# Supplementary Note: A Nanobody Against an RCK C-terminal Domain

The target is an RCK C-terminal domain-containing protein, possibly shown here as a single domain of the whole. Such domains are common in the regulatory parts of potassium channels and transporters. The binder is a nanobody (VHH) of 124 residues, and each chain is numbered sequentially from its first residue.

Target sequence: MKLFQRKILVQAFQLPLWGQSADEIPPQWLVRRLQSGDLEVNRLGGLTMATPFGVQSCAAGDIVLLTDDDTIQFAKPEDLAKFEVVTGDQLLKAA

Starting nanobody: EVQLVESGGGLVRAGGSLRLSCAASLRSSGLILAQMGWFRQDPGKEREFVAAITADGSSTSYPDSVKGRFTISKDNARNAVYLQMNNLKPEDTAVYYCAVEVFDKALKLWKTYWGQGTQVTVSS

In silico complex, binder last:
Amino acid sequence: MKLFQRKILVQAFQLPLWGQSADEIPPQWLVRRLQSGDLEVNRLGGLTMATPFGVQSCAAGDIVLLTDDDTIQFAKPEDLAKFEVVTGDQLLKAA
Amino acid sequence: EVQLVESGGGLVRAGGSLRLSCAASLRSSGLILAQMGWFRQDPGKEREFVAAITADGSSTSYPDSVKGRFTISKDNARNAVYLQMNNLKPEDTAVYYCAVEVFDKALKLWKTYWGQGTQVTVSS
């Protein structure tokens, strides 16, 4: 059996939770989906979205990911530690 | 609009305990509570995060400086939050502010509201 690995770049925004999340303005890709109703804030402070496979939701302090194919995914904050942070210097060096 | 009413501050000796209370009134159906918490501030310094709890009460957050000594809890029915402060130290002396963060459905953004603050003084 041969194993293959693919790296993808994602943009991440942590829903507000003091002491864990950065105090950041929501990115435009998130704001647009909130305005369109593709994402909705549920009454517990998390997000809800409909997908072809059913309704998905997350909680306050969870991570909203925008993948390179322009799709939204939810992740737990502990899962973010499994990602590698990419900086502008790292992108320039990889060229 | 959001109104916050804080109570429970005072003077206590080192090693003592205090319990702070905060009740939030969300006066618009267009606001969704996201989290509640406590911050503190010494004169001339920036506000310091102390404790947070999510609107559903499922997650809490503390800085290392108070972890194990302070406990945040929430009464979900009343939108009330409490801070139990045990084994108090002189460096815990500060004005303690209740804070709530809500999502404004009309503006599609998160907003933070602050209480008036309550003084906690820990004497040696």

Every structure and every change in binding described here is computed by a model that judges predicted interfaces; nothing is measured.

In the starting pose, the target's W18 sits at the center. The binder's Q35 (CDR1), F39 and F49 (framework), A52 (CDR2), and A99 and E101 (CDR3) all contact it, while S61 hydrogen-bonds to its backbone. To one side, the binder's W110 fills a nonpolar site formed by target residues L15, P16 and P26. To the other, F103 reaches L34 and V41, K108 lies on Q35 of the target helix, and I32 covers V41 and its neighbors. Each step below mutates the incumbent, the best design so far.

## CDR1 over the W18 loop

Step 1 tests Q35W. In the incumbent, the binder's Q35 contacts L17 and W18 and its side chain hydrogen-bonds to the W18 backbone. Following Q35W, the target is predicted to be bound far worse than by the incumbent, which stays. The model settles on no reliable pose, so there are no new contacts to read. Tryptophan is probably too bulky here, and it lacks glutamine's amide.

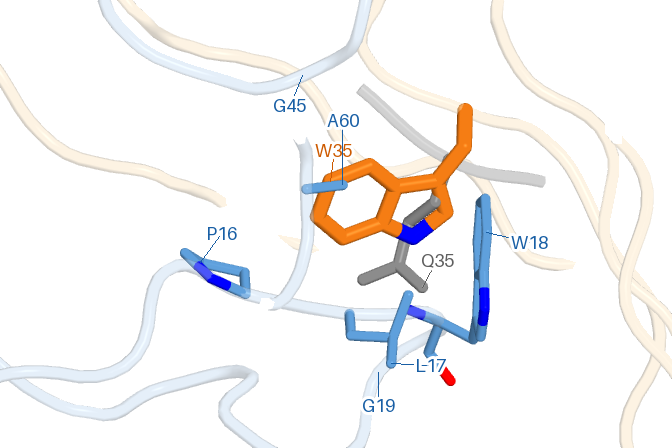
Close-up of Q35W, with the old side chain in gray, the new one in orange and target residues, including L17 and W18, in blue. Here and below, any dashes link polar atoms that lie close in one sampled model; the discussion ignores those that don't recur across predictions.

Step 2 tests G37Y, also in CDR1. G37 has no side chain and only grazes the target's W18. With G37Y in place, the binder appears, by prediction, to underperform the incumbent by a wide margin, and the incumbent is kept. Again no trustworthy pose emerges. A plausible reason is size: a large ring is added where there was only hydrogen.

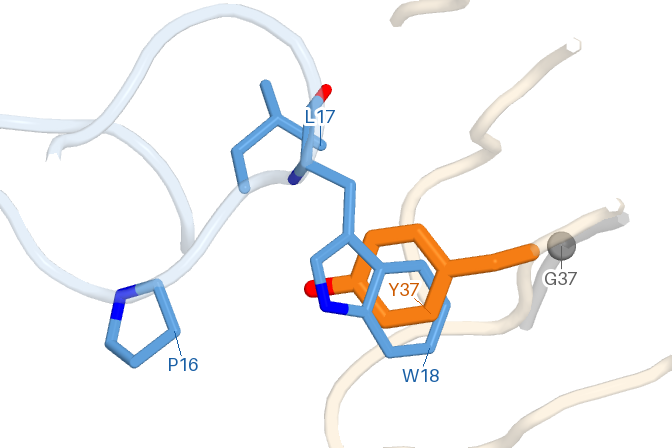
Close-up of G37Y, laid onto the earlier design's pose, with target residues P16, L17 and W18.

## CDR3 across the helix and the nonpolar site

Step 3 tests K108Y. The binder's K108 touches only Q35 on the target helix. For the K108Y variant, predicted binding to the target probably improves, and the variant becomes the incumbent. Y108 now contacts V31 and L34 as well as Q35. An aromatic side chain likely suits these two nonpolar residues better than a charged lysine does.

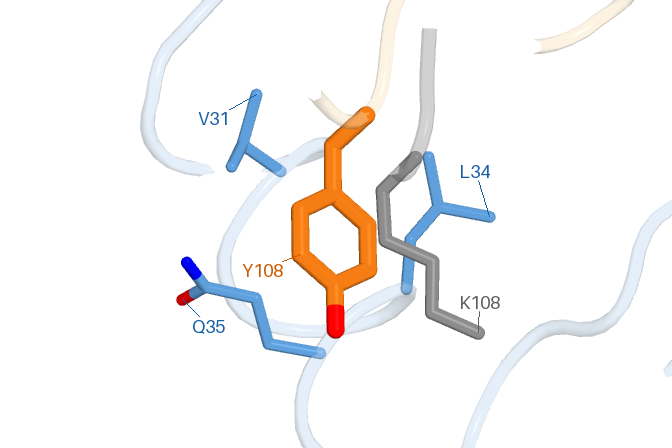
Close-up of K108Y, with target residues V31, L34 and Q35.

Step 4 tests F103I/Y108F. F103 contacts the target's L34 and V41; Y108 contacts V31, L34 and Q35. Following F103I/Y108F, this binder is predicted to bind the target about as tightly as the incumbent, which is retained. I103 trades L34 for G45, F108 loses V31, and the binder's Q35 gains a hydrogen bond to the P16 backbone. Both replacements stay nonpolar, which may be why little changes overall, though their separate effects are unknown.

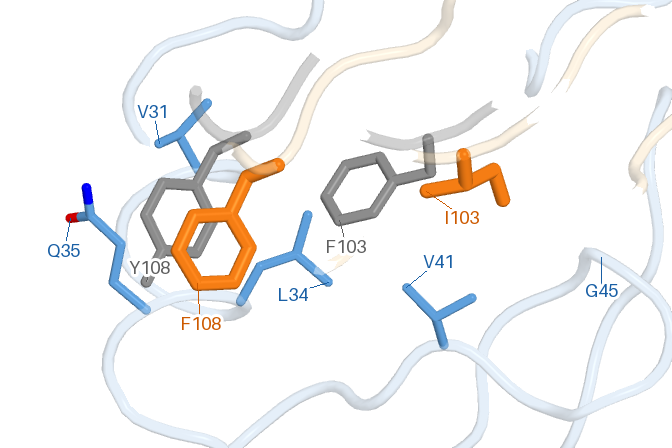
Close-up of F103I/Y108F, with target residues V31, L34, Q35, V41 and G45.

Step 5 tests W110Q/T112I. W110 packs against the target's F13, L15, P16 and P26, and T112 against W18. Following W110Q/T112I, the target is predicted to be bound far worse than by the incumbent, which stands. No dependable pose is available. Replacing a large aromatic with a polar glutamine in a nonpolar site is a likely contributor, but the pair does not separate it from T112I.

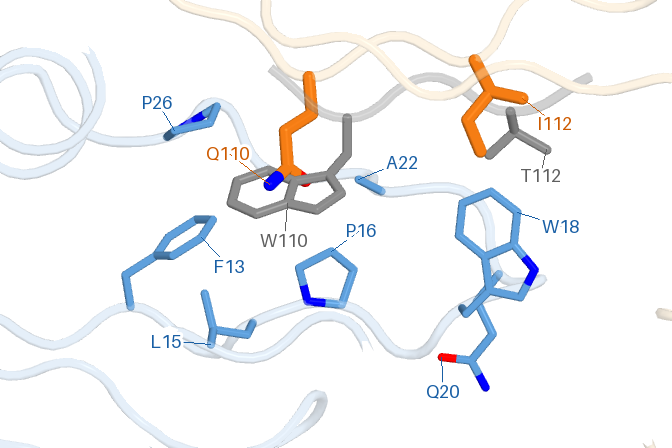
Close-up of W110Q/T112I, with target residues including F13, L15, P16, W18 and P26.

Step 6 tests A52P/F103M. In CDR2, the small A52 rests on the target's W18; in CDR3, F103 covers L34 and V41. With A52P/F103M in place, the binder appears, in the model, to underperform the incumbent badly, so the incumbent remains. The predicted pose is too uncertain to interpret. Proline may stiffen the CDR2 backbone, but nothing here shows which mutation matters more.

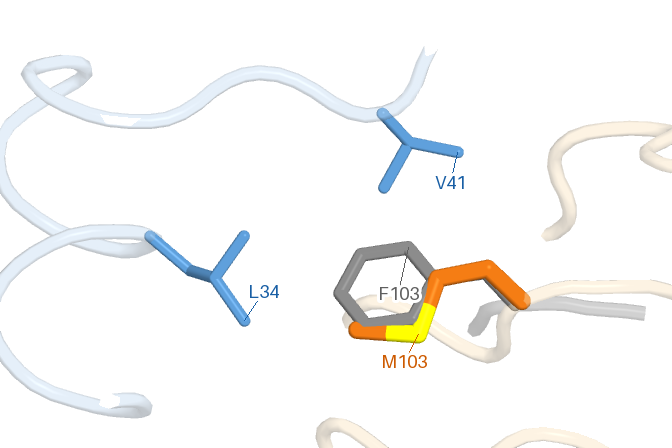
Close-up of F103M from this double variant, with target residues L34 and V41.

## The polar contacts beside W18

Step 7 tests Q35N/E101D, which shortens two side chains. Q35 contacts L17 and W18 and hydrogen-bonds to the W18 backbone, while E101 contacts P16 and W18. For the Q35N/E101D variant, predicted binding to the target probably deteriorates sharply, and the incumbent is unchanged. N35 keeps only its W18 packing. D101 loses P16 but gains hydrogen bonds to the backbones of W18 and G19, and the binder's F39 now touches G19. The shorter side chains may simply reach less well, though the cost cannot be assigned to either one.

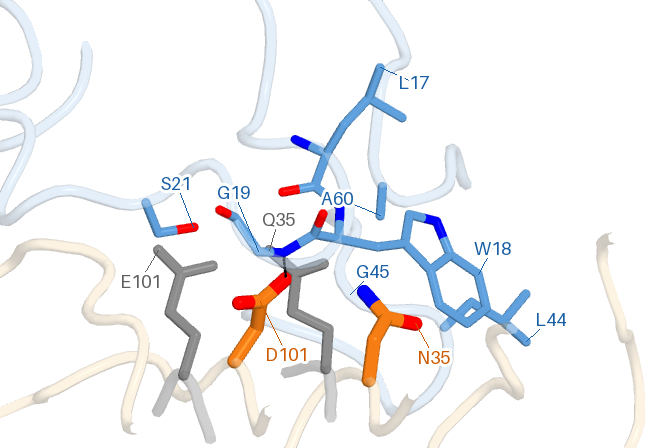
Close-up of Q35N/E101D, with target residues including L17, W18 and G19.

## The V41 strand

Step 8 tests I32L. In CDR1, I32 packs against V41 on a target strand. Following I32L, this binder is predicted to bind the target less tightly, and the incumbent stays in place. L32 still contacts V41, so the listed contacts do not explain the loss.

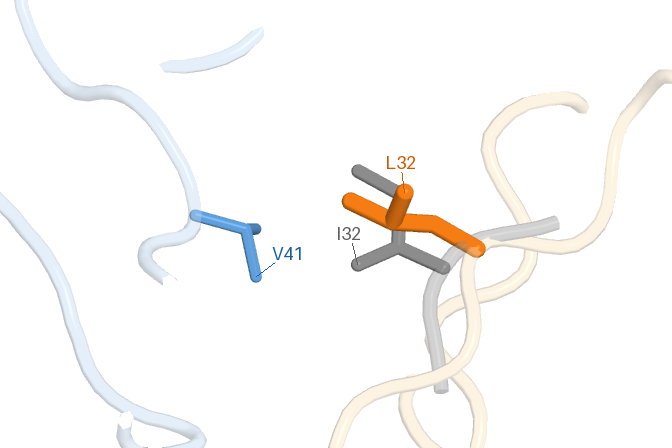
Close-up of I32L, with target residue V41.

Step 9 tests I32T at the same position, against the same V41 contact. Following I32T, the target is predicted to be bound worse than by the incumbent, which is kept. T32 also still reaches V41. Threonine is more polar than isoleucine, which may weaken a nonpolar contact, but that cannot account for the leucine result.

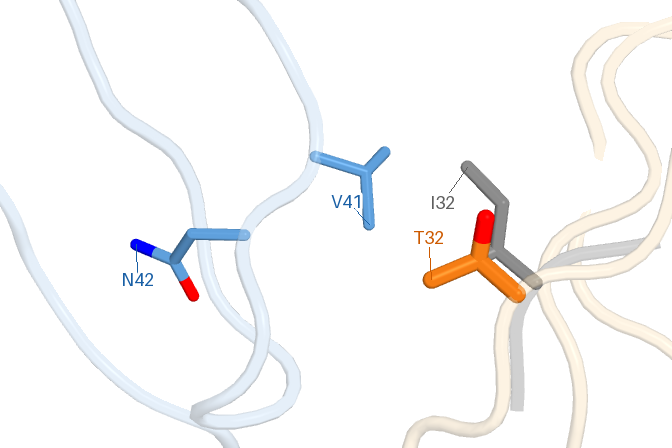
Close-up of I32T, with target residues V41 and N42.

## Around E24 and the CDR2 edge

Step 10 tests E101Q. The binder's E101 packs on P16 and W18, close to the target's acidic E24. With E101Q in place, the binder appears, by prediction, to outbind the incumbent, and it takes over that role. Q101 keeps both contacts and adds a hydrogen bond to E24. T112 also hydrogen-bonds to E24, and W110 packs on it and pairs with it backbone to backbone. Removing a negative charge near another probably eases repulsion.

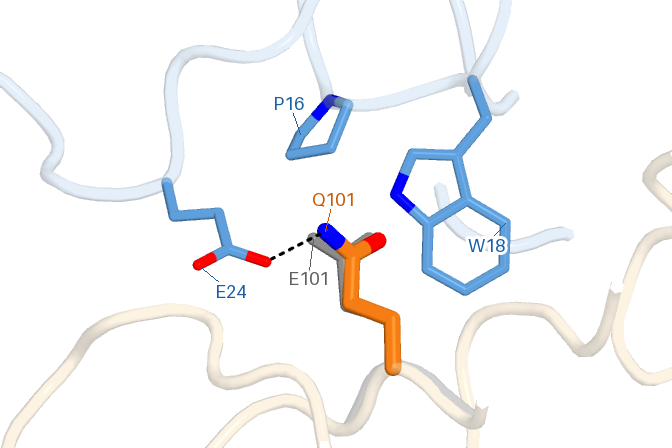
Close-up of E101Q, with target residues P16, W18 and E24.

Step 11 tests T54I/Y108M. In CDR2, T54 makes only marginal contact with the target's L44 and A60; Y108 packs on V31, L34 and Q35. For the T54I/Y108M variant, predicted binding to the target probably improves, and this variant is the new incumbent. I54 now packs properly on L44, M108 keeps all three of its predecessor's contacts, and the binder's D56 gains packing on R43. A nonpolar side chain facing L44 is a reasonable part of the explanation, but the two mutations are not tested apart.

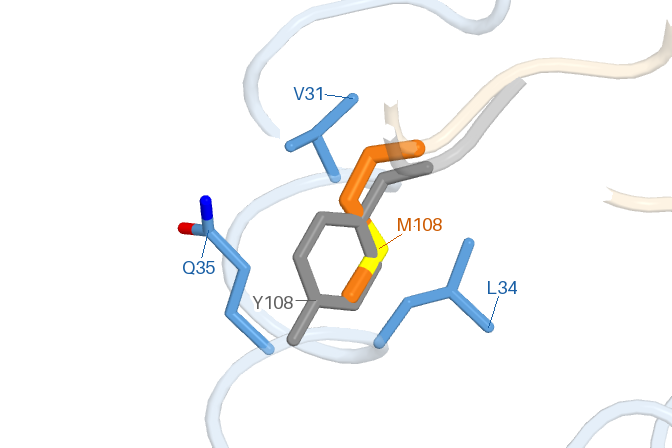
Close-up of Y108M from this double variant, with target residues V31, L34 and Q35.

## The W110 and F103 anchors

Step 12 tests W110K. W110 packs on F13, L15, P16, E24 and P26, and shares a backbone hydrogen bond with E24. Following W110K, this binder is predicted to bind the target far less tightly, and the incumbent holds. The model offers no credible pose. Although E24 is nearby, lysine's charge probably does not repay the loss of a large aromatic among nonpolar residues.

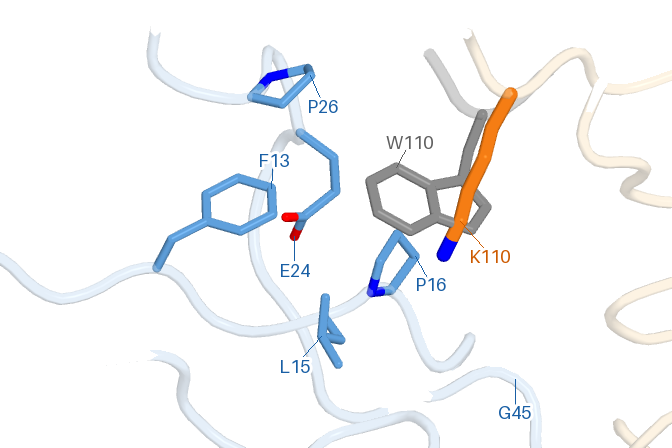
Close-up of W110K, with target residues including F13, L15, P16, E24 and P26.

Step 13 tests F103G. F103 packs on the target's L34 and V41. Following F103G, the target is predicted to be bound far worse than by the incumbent, which is not replaced. G103 only brushes V41. Q101 loses its E24 hydrogen bond, and W110 loses F13 and its backbone bond to E24 while shifting onto V41. New contacts from L109 to P26 and from Q35 to the P16 backbone do not compensate. Removing the whole side chain likely leaves the nonpolar patch uncovered.

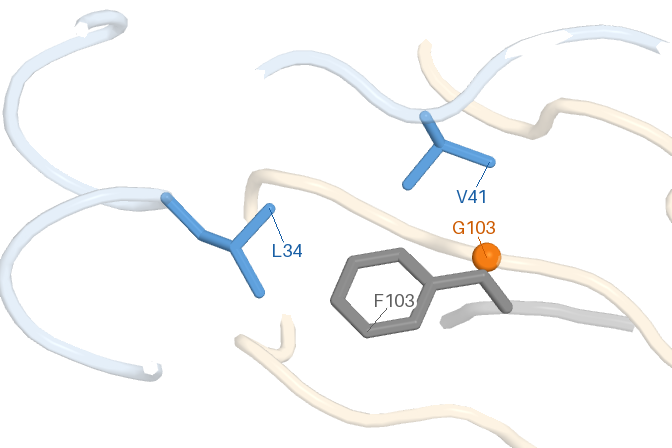
Close-up of F103G, with target residues L34 and V41.

Step 14 tests A55Q/T112K. In CDR2, A55 scarcely meets the target's R43; in CDR3, T112 hydrogen-bonds to E24. With A55Q/T112K in place, the binder appears, in the model, to underperform the incumbent by a large margin, and the incumbent persists. Q55 packs on and hydrogen-bonds to R43, and Q35 bonds to the P16 backbone, but K112 gives up E24 and packs on W18. The lost E24 bond may matter, though the pairing leaves this open.

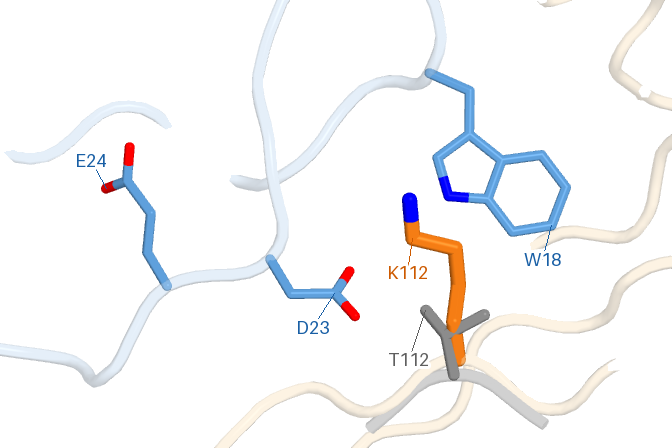
Close-up of T112K from this double variant, with target residues W18, D23 and E24.

Step 15 tests F103L, again at the residue covering L34 and V41. For the F103L variant, predicted binding to the target probably deteriorates greatly, and the incumbent is untouched. L103 loses L34 and makes only slight contact with V41. Leucine is nonpolar but smaller than phenylalanine, and probably fills the site less fully.

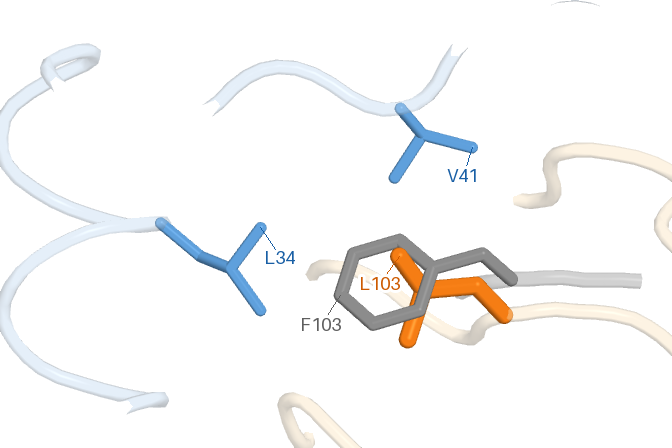
Close-up of F103L, with target residues L34 and V41.

## CDR3 from W18 to the helix

Step 16 tests V100A. V100 lies at the margin of the target's W18, with little contact. Following V100A, this binder is predicted to bind the target about as tightly as the incumbent, which is retained. A100 has the same faint contact, so trimming this side chain seems to cost little.

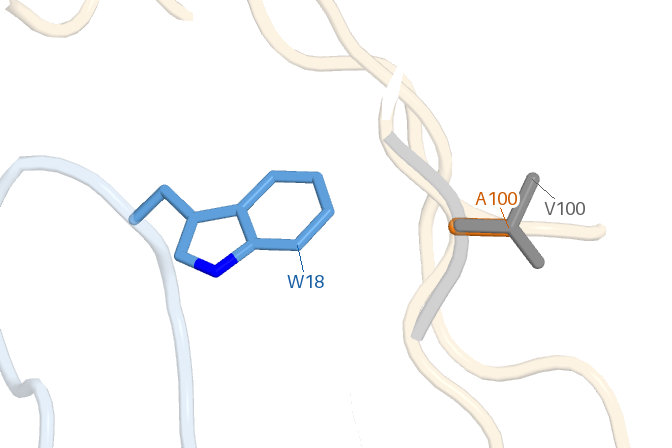
Close-up of V100A, with target residue W18.

Step 17 tests Q101Y/M108W. Q101 packs on P16 and W18 and hydrogen-bonds to E24; M108 packs on V31, L34 and Q35. Following Q101Y/M108W, the target is predicted to be bound far worse than by the incumbent, which stays. Y101 reaches D23 but loses the E24 bond, and W108 loses V31. T112 now bonds to D23, while W110 gains L47 but gives up P16 and E24. The added bulk may push the loop out of place, with neither mutation identifiable as the cause.

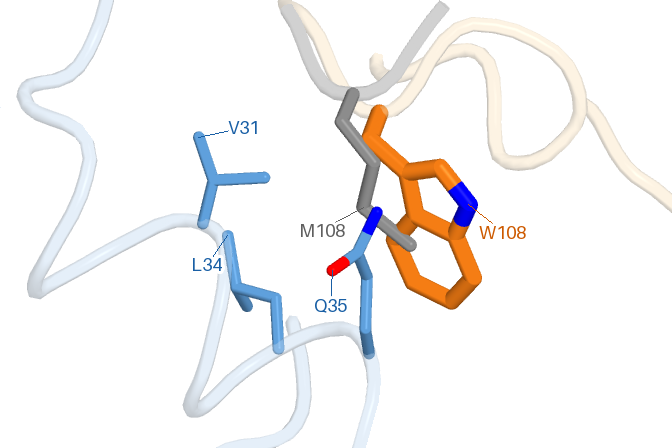
Close-up of M108W from this double variant, with target residues V31, L34 and Q35.

## The best design and what this target wants

The best design overall is the one from step 11, carrying T54I/E101Q/K108M relative to the start. It is predicted to bind far better than the starting nanobody, in a confidently modelled pose.

Best nanobody: EVQLVESGGGLVRAGGSLRLSCAASLRSSGLILAQMGWFRQDPGKEREFVAAIIADGSSTSYPDSVKGRFTISKDNARNAVYLQMNNLKPEDTAVYYCAVQVFDKALMLWKTYWGQGTQVTVSS

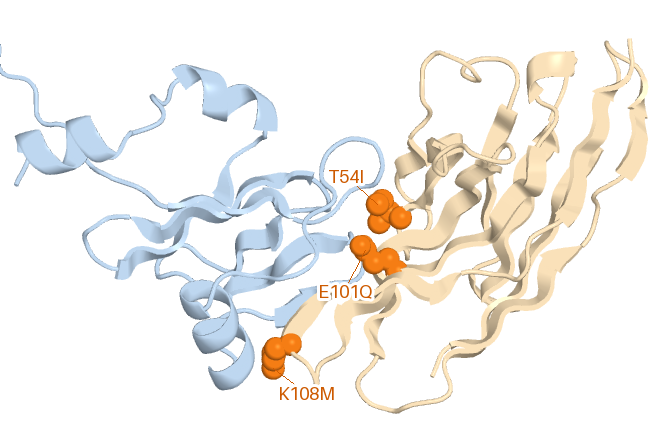
The whole final complex, with the target in pale blue, the binder in pale orange and the side chains that differ from the start as orange spheres.

The predictions favor a nonpolar CDR3 flanked by a few well-placed polar groups. Position 110 wants tryptophan among F13, L15, P16 and P26; lysine fares far worse, and glutamine does too, though alongside T112I. Position 103 wants phenylalanine against L34 and V41. Glycine and leucine are far worse, while isoleucine is tolerated in a variant that also carries Y108F. Position 108 favors an uncharged side chain that covers V31, L34 and Q35: tyrosine improves on lysine, and methionine works alongside T54I, but tryptophan appears only in a failing pair.

Next to E24, position 101 favors neutral glutamine over glutamate. Around W18, position 35 favors glutamine: tryptophan is far worse, and asparagine is doubtful, having been tried only with E101D. Position 37 should stay glycine rather than take on a large ring. Position 32 favors isoleucine over leucine or threonine, for reasons the contacts do not reveal. At the CDR2 edge, isoleucine at 54 is promising against L44, but unproven by itself. Position 100 tolerates trimming to alanine.

The main things to avoid are polar or charged replacements for W110, smaller ones for F103, and acidic groups facing E24. A new contact is also no guarantee of a better prediction, since several variants gain hydrogen bonds and still fall well behind.